Designing a minibinder for a CGNR zinc finger protein

The surface covered by the binder combines a helical stretch of the target with neighbouring loops, mixing small nonpolar side chains with charged ones. The target is a zinc finger CGNR domain-containing protein from Nocardiaceae, and the binder is a helical chain of 91 residues. All structures and binding effects here are computed; none has been measured.

Target sequence: MRHPTFTSSSRWDLRPAPRGLCLPQELLNTRAVGSNISDMLETTAGANSWADAALTLWSQQTGQVDPQLRVDEHDLIQLREVRVQCNAWLNGYADGLLGAGQSVSVELARDGVIEYRPTAGGVRGLAALINVELLLAAQTSTLARLKTCADAACGVAFFDESRNSSRRWHDVRTCGNSANLKASRSRRRD

Starting binder: MDAEKLIKLLIEVLDDEAGTSKFFEKLSKKEKIKLAKIVRDFLKAKGVSSNKADEFYIQLLKVLKFYDNNERKSFIQELADVLVKIKEALS

Computed backbone of the complex, before any changes:
Amino acid sequence: MRHPTFTSSSRWDLRPAPRGLCLPQELLNTRAVGSNISDMLETTAGANSWADAALTLWSQQTGQVDPQLRVDEHDLIQLREVRVQCNAWLNGYADGLLGAGQSVSVELARDGVIEYRPTAGGVRGLAALINVELLLAAQTSTLARLKTCADAACGVAFFDESRNSSRRWHDVRTCGNSANLKASRSRRRD
Amino acid sequence: MDAEKLIKLLIEVLDDEAGTSKFFEKLSKKEKIKLAKIVRDFLKAKGVSSNKADEFYIQLLKVLKFYDNNERKSFIQELADVLVKIKEALS
Repeated sequence: MRHPTFTSSSRWDLRPAPRGLCLPQELLNTRAVGSNISDMLETTAGANSWADAALTLWSQQTGQVDPQLRVDEHDLIQLREVRVQCNAWLNGYADGLLGAGQSVSVELARDGVIEYRPTAGGVRGLAALINVELLLAAQTSTLARLKTCADAACGVAFFDESRNSSRRWHDVRTCGNSANLKASRSRRRD
Repeated sequence: MDAEKLIKLLIEVLDDEAGTSKFFEKLSKKEKIKLAKIVRDFLKAKGVSSNKADEFYIQLLKVLKFYDNNERKSFIQELADVLVKIKEALS
């Protein structure tokens, strides 16, 4: 099945992480990798095209209203920093509070649905939603399954669906094989 | 610490697995993060694009995860790979 070409994770044929955890995964996967995969956050046009697709996916998976956040030129540097800090935090290397931590409003809808919306627009709103989704994933014990590939040059974010939460690479045939080849070369030098 | 001196030191210890492990054994987690930031800031000061410097920063943090997971052979191998790429980016 072909994934939408707009989302960052579809560039890797990955299933979205469940519920709202797809949103932090989407941000993490906007990065350039090697010479063939470009950074989707290089320009404001690219960032907004990505954000539109990511928030559409997020809204579909959570049932929340798409806040239709926009990224302007001044926000772009901040968005890339949020991406860096999210990656660091997920891997246990957070260094204090991250840039655009923001609040959400929570409302109890008549049909029993709990709605949450960012109070700020732009990158601050995106950061707020990412923080909420990480919180919710922690409460449902799914956060630990959102991982980045153990191949440091790759770093693609994936959701580990394995029974024992034991996946280390987004694709063992590519990144796992690369690690094995590197280990073989190291042994020859010893 | 002078970033240029730090990078030279790290490159020089690549061929000494025991020395490299001993150097990182003395560092707290917070100090390892600070070391990666020093390298990132040095790369930016030398004209490496912000995106590329941030990518090296993330790669260094990922490499440090191998060390913290007690995967010392992977740590040395991946550290060497990243440092070679950093050296190439500075040429």

Each design makes its swaps in the running best, initially the starting binder, and replaces it only after a predicted gain.

1. What happens when the binder's tyrosine 57 goes to leucine and glutamate 78 to methionine? Prediction: a large loss. In the starting binder, Tyr57 rests on target Val84, and Glu78 forms a salt bridge with target Lys182. Leucine has less reach and methionine has no charge, so either could matter. The design finds no reliable docking position, leaving its new contacts unknown.

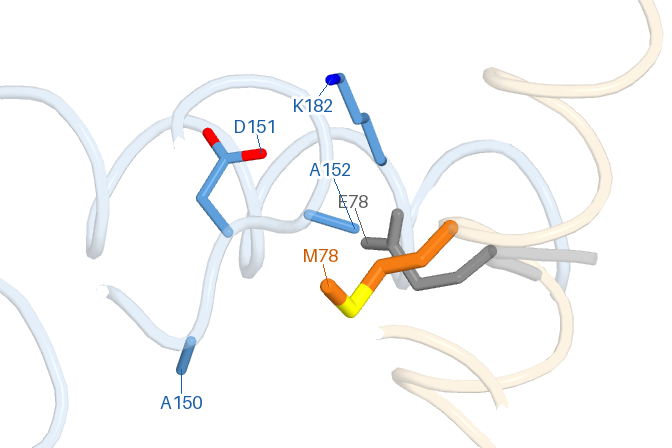
Glutamate 78 to methionine near target Asp151 and Lys182, with the old side chain gray, the new one orange and target residues blue. The close-ups each come from a single predicted structure, whose polar contacts are dashed; only those that persist from model to model count as bonds in the text.

2. How does the binder fare with leucine 61 to isoleucine, lysine 62 to glutamate and leucine 64 to phenylalanine? Prediction: a loss. Both leucines lie against target Tyr93, while Lys62 hydrogen-bonds to target Thr148 and the backbone of Cys149. Glutamate cannot donate such bonds, a plausible cost, although the uncertain fit prevents separating the swaps.

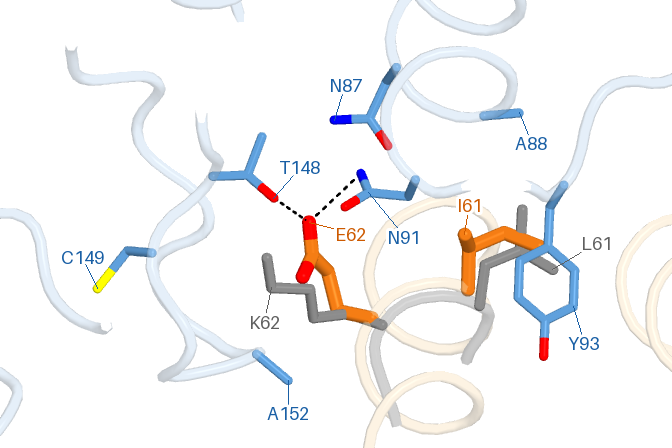
Lysine 62 to glutamate and leucine 61 to isoleucine, beside target Ala88, Tyr93, Thr148 and Cys149.

3. What about glutamine 59 to phenylalanine with glutamine 77 to asparagine? Prediction: the loss is large. Binder Gln59 covers target Ala152 and Ala153, and Gln77 hydrogen-bonds to the backbone of target Ala183. No dependable complex emerges; the ring may crowd the alanines, or the shorter amide may fall short.

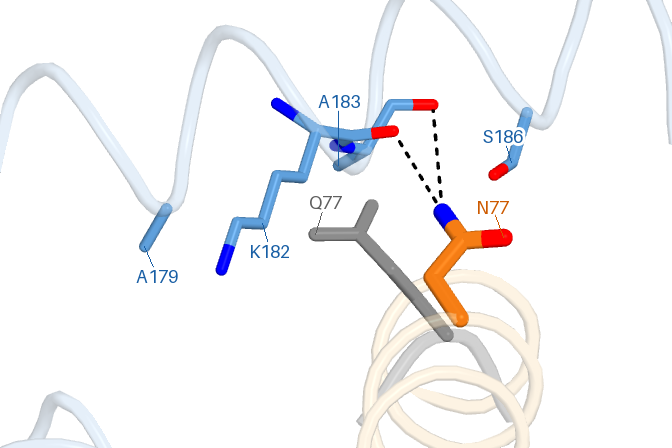
Glutamine 77 to asparagine near target Lys182 and Ala183.

4. Suppose lysine 62 goes to histidine and lysine 65 to asparagine: what follows? Prediction: a loss, with the binder's placement unresolved. The original lysines hydrogen-bond to target Thr148 and Asn91, respectively. Both replacements can donate hydrogen bonds, but they may lack the reach and positive charge this site appears to suit.

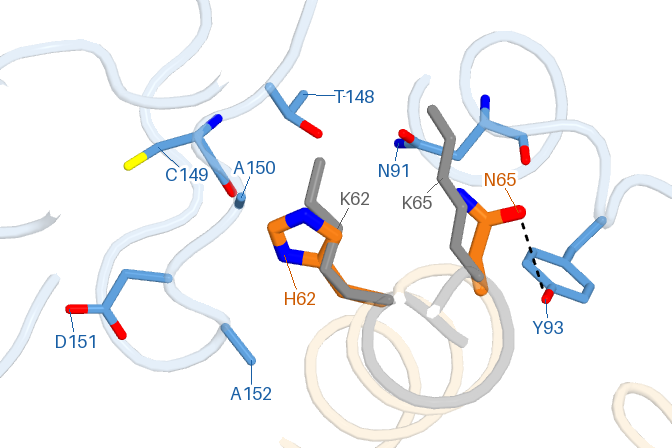
Lysine 62 to histidine and lysine 65 to asparagine, near target Asn91 and Thr148.

5. What comes of aspartate 54 to glutamate, glutamate 71 to aspartate and glutamine 77 to arginine? Prediction: a large loss and no trustworthy arrangement. Binder Asp54 sits near the like-charged target Glu81, and Glu71 pairs with target Arg168. Keeping a charge while changing its reach could worsen the repulsion or strain the pairing. Arg77 would also put positive charge beside target Lys182.

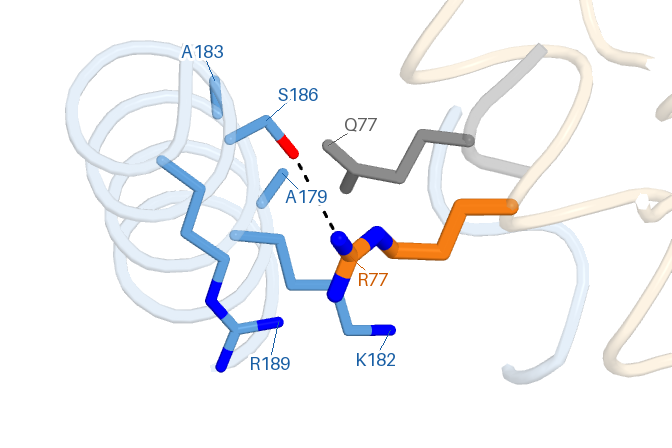
Glutamine 77 to arginine near target Lys182, Ala183 and Arg189.

6. Where do lysine 62 to leucine, lysine 65 to alanine and phenylalanine 66 to methionine lead? Prediction: to a large loss. Nonpolar replacements cannot make the lysines' side-chain hydrogen bonds, and methionine lacks the flat ring that binder Phe66 lays on target Ala150. With the docking unsettled, these remain possible causes only.

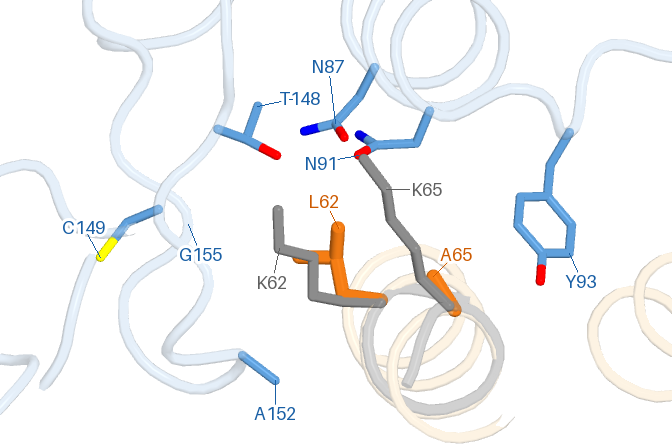
Lysine 62 to leucine and lysine 65 to alanine, near target Asn91, Thr148 and Cys149.

7. How do isoleucine 58 to glutamate and glutamate 78 to arginine play out? Prediction: a large loss, without a credible bound structure. Binder Ile58 nestles against target Val84 and Asn87, where burying a charge could be costly. Arg78 would also turn an attraction to target Lys182 into repulsion.

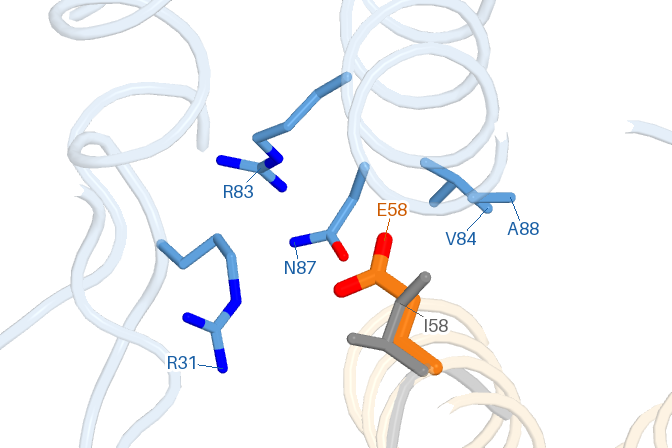
Isoleucine 58 to glutamate, overlaid on the earlier design's pose, near target Val84 and Asn87.

8. What results from asparagine 51 to serine and lysine 73 to aspartate? Prediction: a gain, making this the running best. Binder Asn51 hydrogen-bonds to target Asp39, Glu42 and Arg80, whereas the smaller Ser51 keeps only the bond to Asp39. Binder position 73 has no lasting contact before or after. The contacts do not explain the improvement, and neither swap can claim it alone.

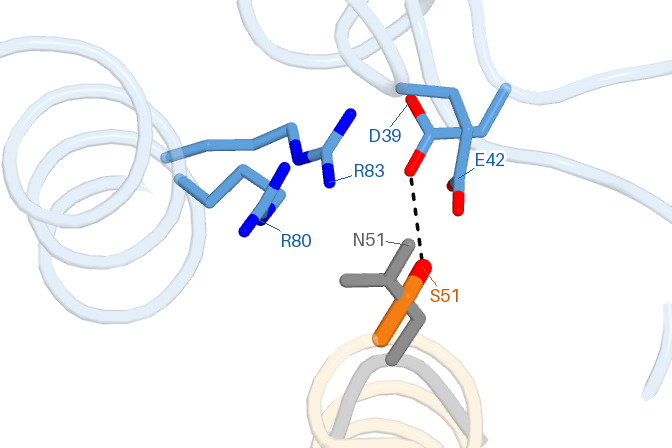
Asparagine 51 to serine near target Asp39, Glu42 and Arg80.

9. What is the effect of valine 63 to phenylalanine, glutamate 71 to arginine and glutamine 77 to aspartate? Prediction: a large loss. Binder Val63 only grazes target Ala152, and Gln77 leans on target Lys182. The modelled fit becomes unreliable, perhaps because Arg71 would face target Arg168 where an opposite charge had formed a salt bridge.

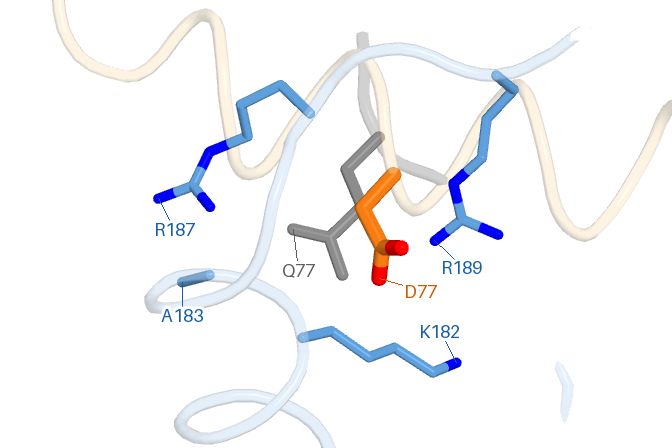
Glutamine 77 to aspartate, overlaid on the earlier design's pose, near target Lys182 and Ala183.

10. And aspartate 15 to glutamate, glutamate 55 to leucine and glutamine 59 to phenylalanine? Prediction: a large loss, with no clear way of docking. Binder Asp15 has no persistent partner in the running best, but Glu55 pairs with target Arg31. Leucine offers that arginine neither charge nor hydrogen bonding, and Phe59 again risks crowding target Ala152 and Ala153.

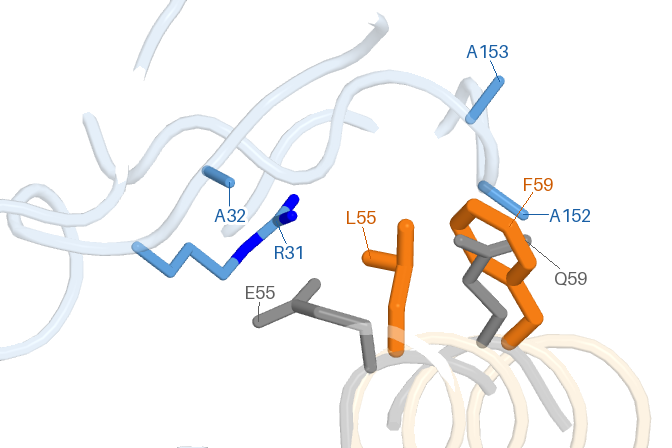
Glutamine 59 to phenylalanine and glutamate 55 to leucine, near target Arg31, Ala152 and Ala153.

11. What do isoleucine 58 to phenylalanine, glutamine 59 to leucine and glutamate 78 to arginine bring? Prediction: another large loss, and the complex is poorly defined. The first swaps reshape the binder's packing against target Val84 and Ala152, so nonpolar character alone may be insufficient. Arg78 beside target Lys182 could equally be responsible.

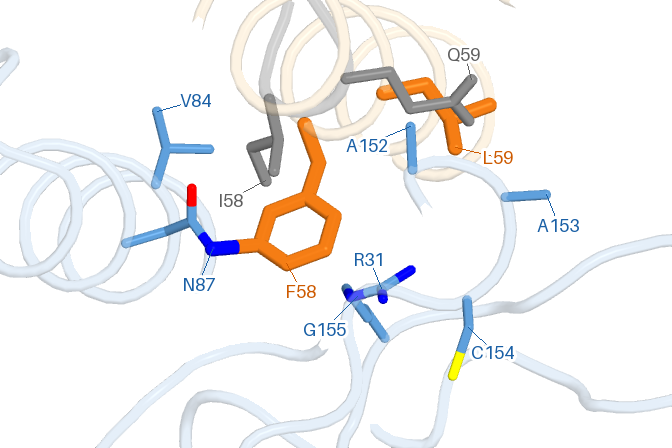
Isoleucine 58 to phenylalanine and glutamine 59 to leucine, near target Val84, Asn87 and Ala152.

12. How does a design with arginine 40 to lysine, aspartate 54 to leucine and phenylalanine 66 to valine compare? Prediction: it suffers a large loss. Binder Arg40 skims target Glu81 and Val84, and Leu54 would remove a like-charge encounter with that glutamate. Valine may be too short to replace Phe66 on target Ala150, but no firm placement is available to check.

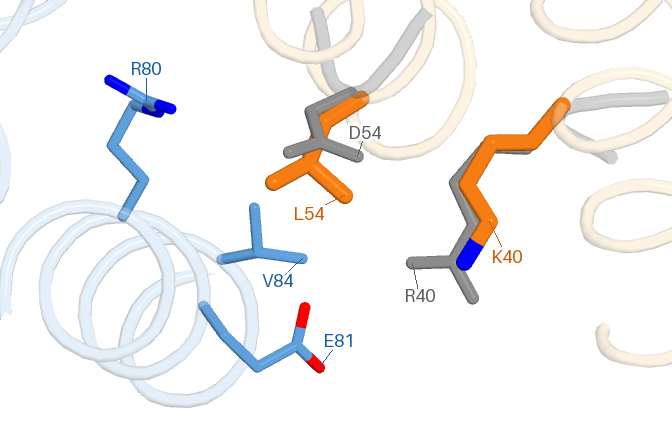
Aspartate 54 to leucine and arginine 40 to lysine, overlaid on the earlier design's pose, near target Glu81 and Val84.

13. What follows from lysine 29 to arginine, leucine 61 to valine and alanine 80 to glutamine? Prediction: a large gain and a new running best. Binder Arg29 retains the hydrogen bond to the backbone of target Gly92, Val61 still meets target Ala88 and Tyr93, and Gln80 just brushes target Arg189. Elsewhere, binder Lys32 reaches target Tyr93, Tyr57 reaches target Ala88, and Ser74 bonds to target Arg168, while Lys37 loses its salt bridge to target Asp95. The smaller valine may let the binder settle differently, though no swap is tested alone.

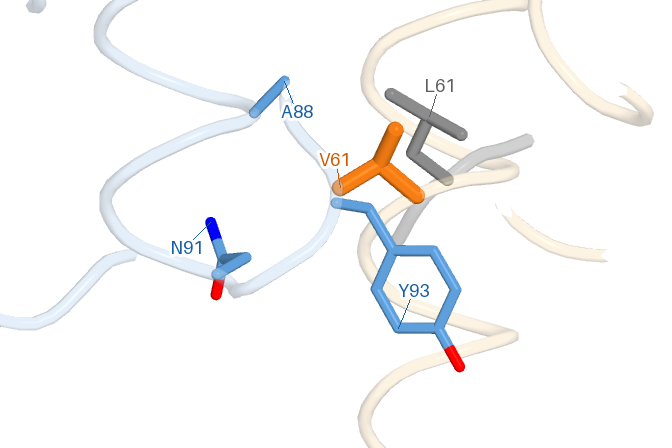
Leucine 61 to valine beside target Ala88, Asn91 and Tyr93.

14. What happens with lysine 37 to leucine and tyrosine 57 to phenylalanine? Prediction: a loss. Binder Leu37 gives up the lysine's faint contact with target Asp95, and Phe57 keeps target Val84 but loses Ala88. The bond from binder Ser74 to target Arg168 also disappears. Removing a charge and a hydroxyl may shift how the whole binder sits.

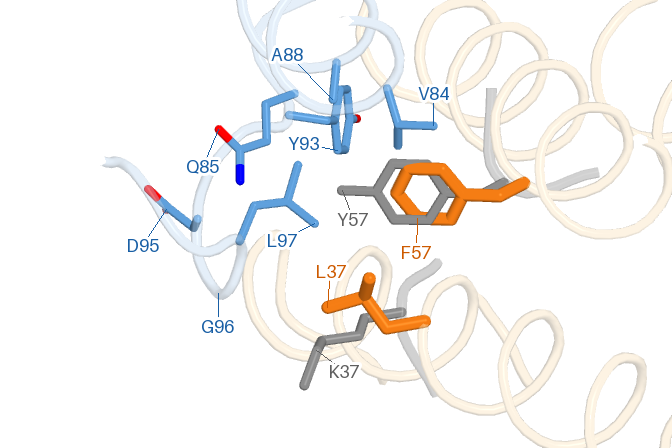
Tyrosine 57 to phenylalanine and lysine 37 to leucine, near target Val84, Ala88 and Asp95.

15. What about lysine 37 to phenylalanine, lysine 62 to isoleucine and lysine 65 to tyrosine? Prediction: a large loss, leaving the binding arrangement in doubt. Isoleucine cannot reproduce the hydrogen bonds from binder Lys62 to target Thr148, and a rigid tyrosine may fit target Asn91 less well than flexible Lys65. Phe37 also removes the charge near target Asp95.

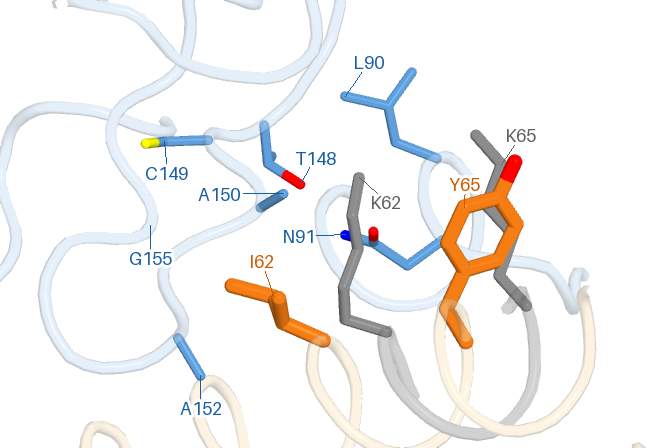
Lysine 62 to isoleucine and lysine 65 to tyrosine, near target Asn91 and Thr148.

16. What comes of glutamate 55 to asparagine, serine 74 to methionine and glutamate 78 to serine? Prediction: a gain, and the swaps are kept. Binder Asn55 trades a salt bridge with target Arg31 for hydrogen bonds to that residue and the backbone of target Ala32. Met74 gives up the bond to target Arg168 and packs against target Ala150. Ser78 loses the pairing with target Lys182 but also the like charge near target Asp151, and binder Lys37 regains its bridge to target Asp95. Added packing and reduced repulsion may together outweigh the lost pairings.

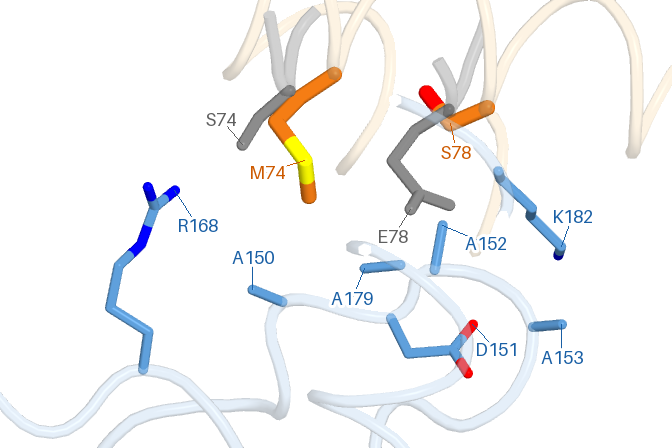
Glutamate 78 to serine and serine 74 to methionine, near target Ala150, Asp151 and Lys182.

The overall best is design 16, which carries the swaps from designs 8, 13 and 16. It shows a large predicted gain over the start and a confidently modelled interface.

Final binder: MDAEKLIKLLIEVLDDEAGTSKFFEKLSRKEKIKLAKIVRDFLKAKGVSSSKADNFYIQLVKVLKFYDNNERDMFIQSLQDVLVKIKEALS

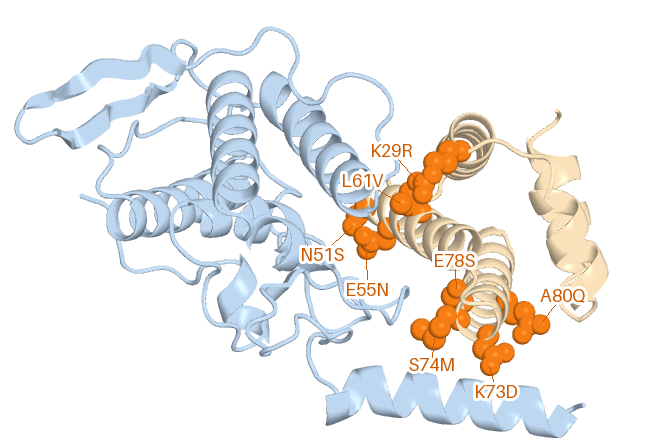
The whole final complex, with the target pale blue, the binder pale orange and side chains that differ from the start as orange spheres.

What does this target want? The predictions favor nonpolar packing bordered by hydrogen bonds, although the grouped swaps make single-position advice tentative. Binder Tyr57, Ile58, Val61 and Leu64 cover the patch around target Val84, Asn87, Ala88 and Tyr93, while binder Phe66 and Met74 cover target Ala150. Long hydrogen-bond donors suit binder positions 62 and 65, facing target Thr148 and Asn91; every design replacing either lysine shows a predicted loss.

Around the edge, the predictions favor small polar residues at binder positions 51, 55 and 78 and glutamines at 59 and 77. Binder Lys37, Arg40 and Glu71 supply opposite charges to target Asp95, Glu81 and Arg168, respectively. The predictions caution against charge or extra bulk at binder position 58, nonpolar replacements at 59, and arginine at 71 or 78, where it would face a positive target residue.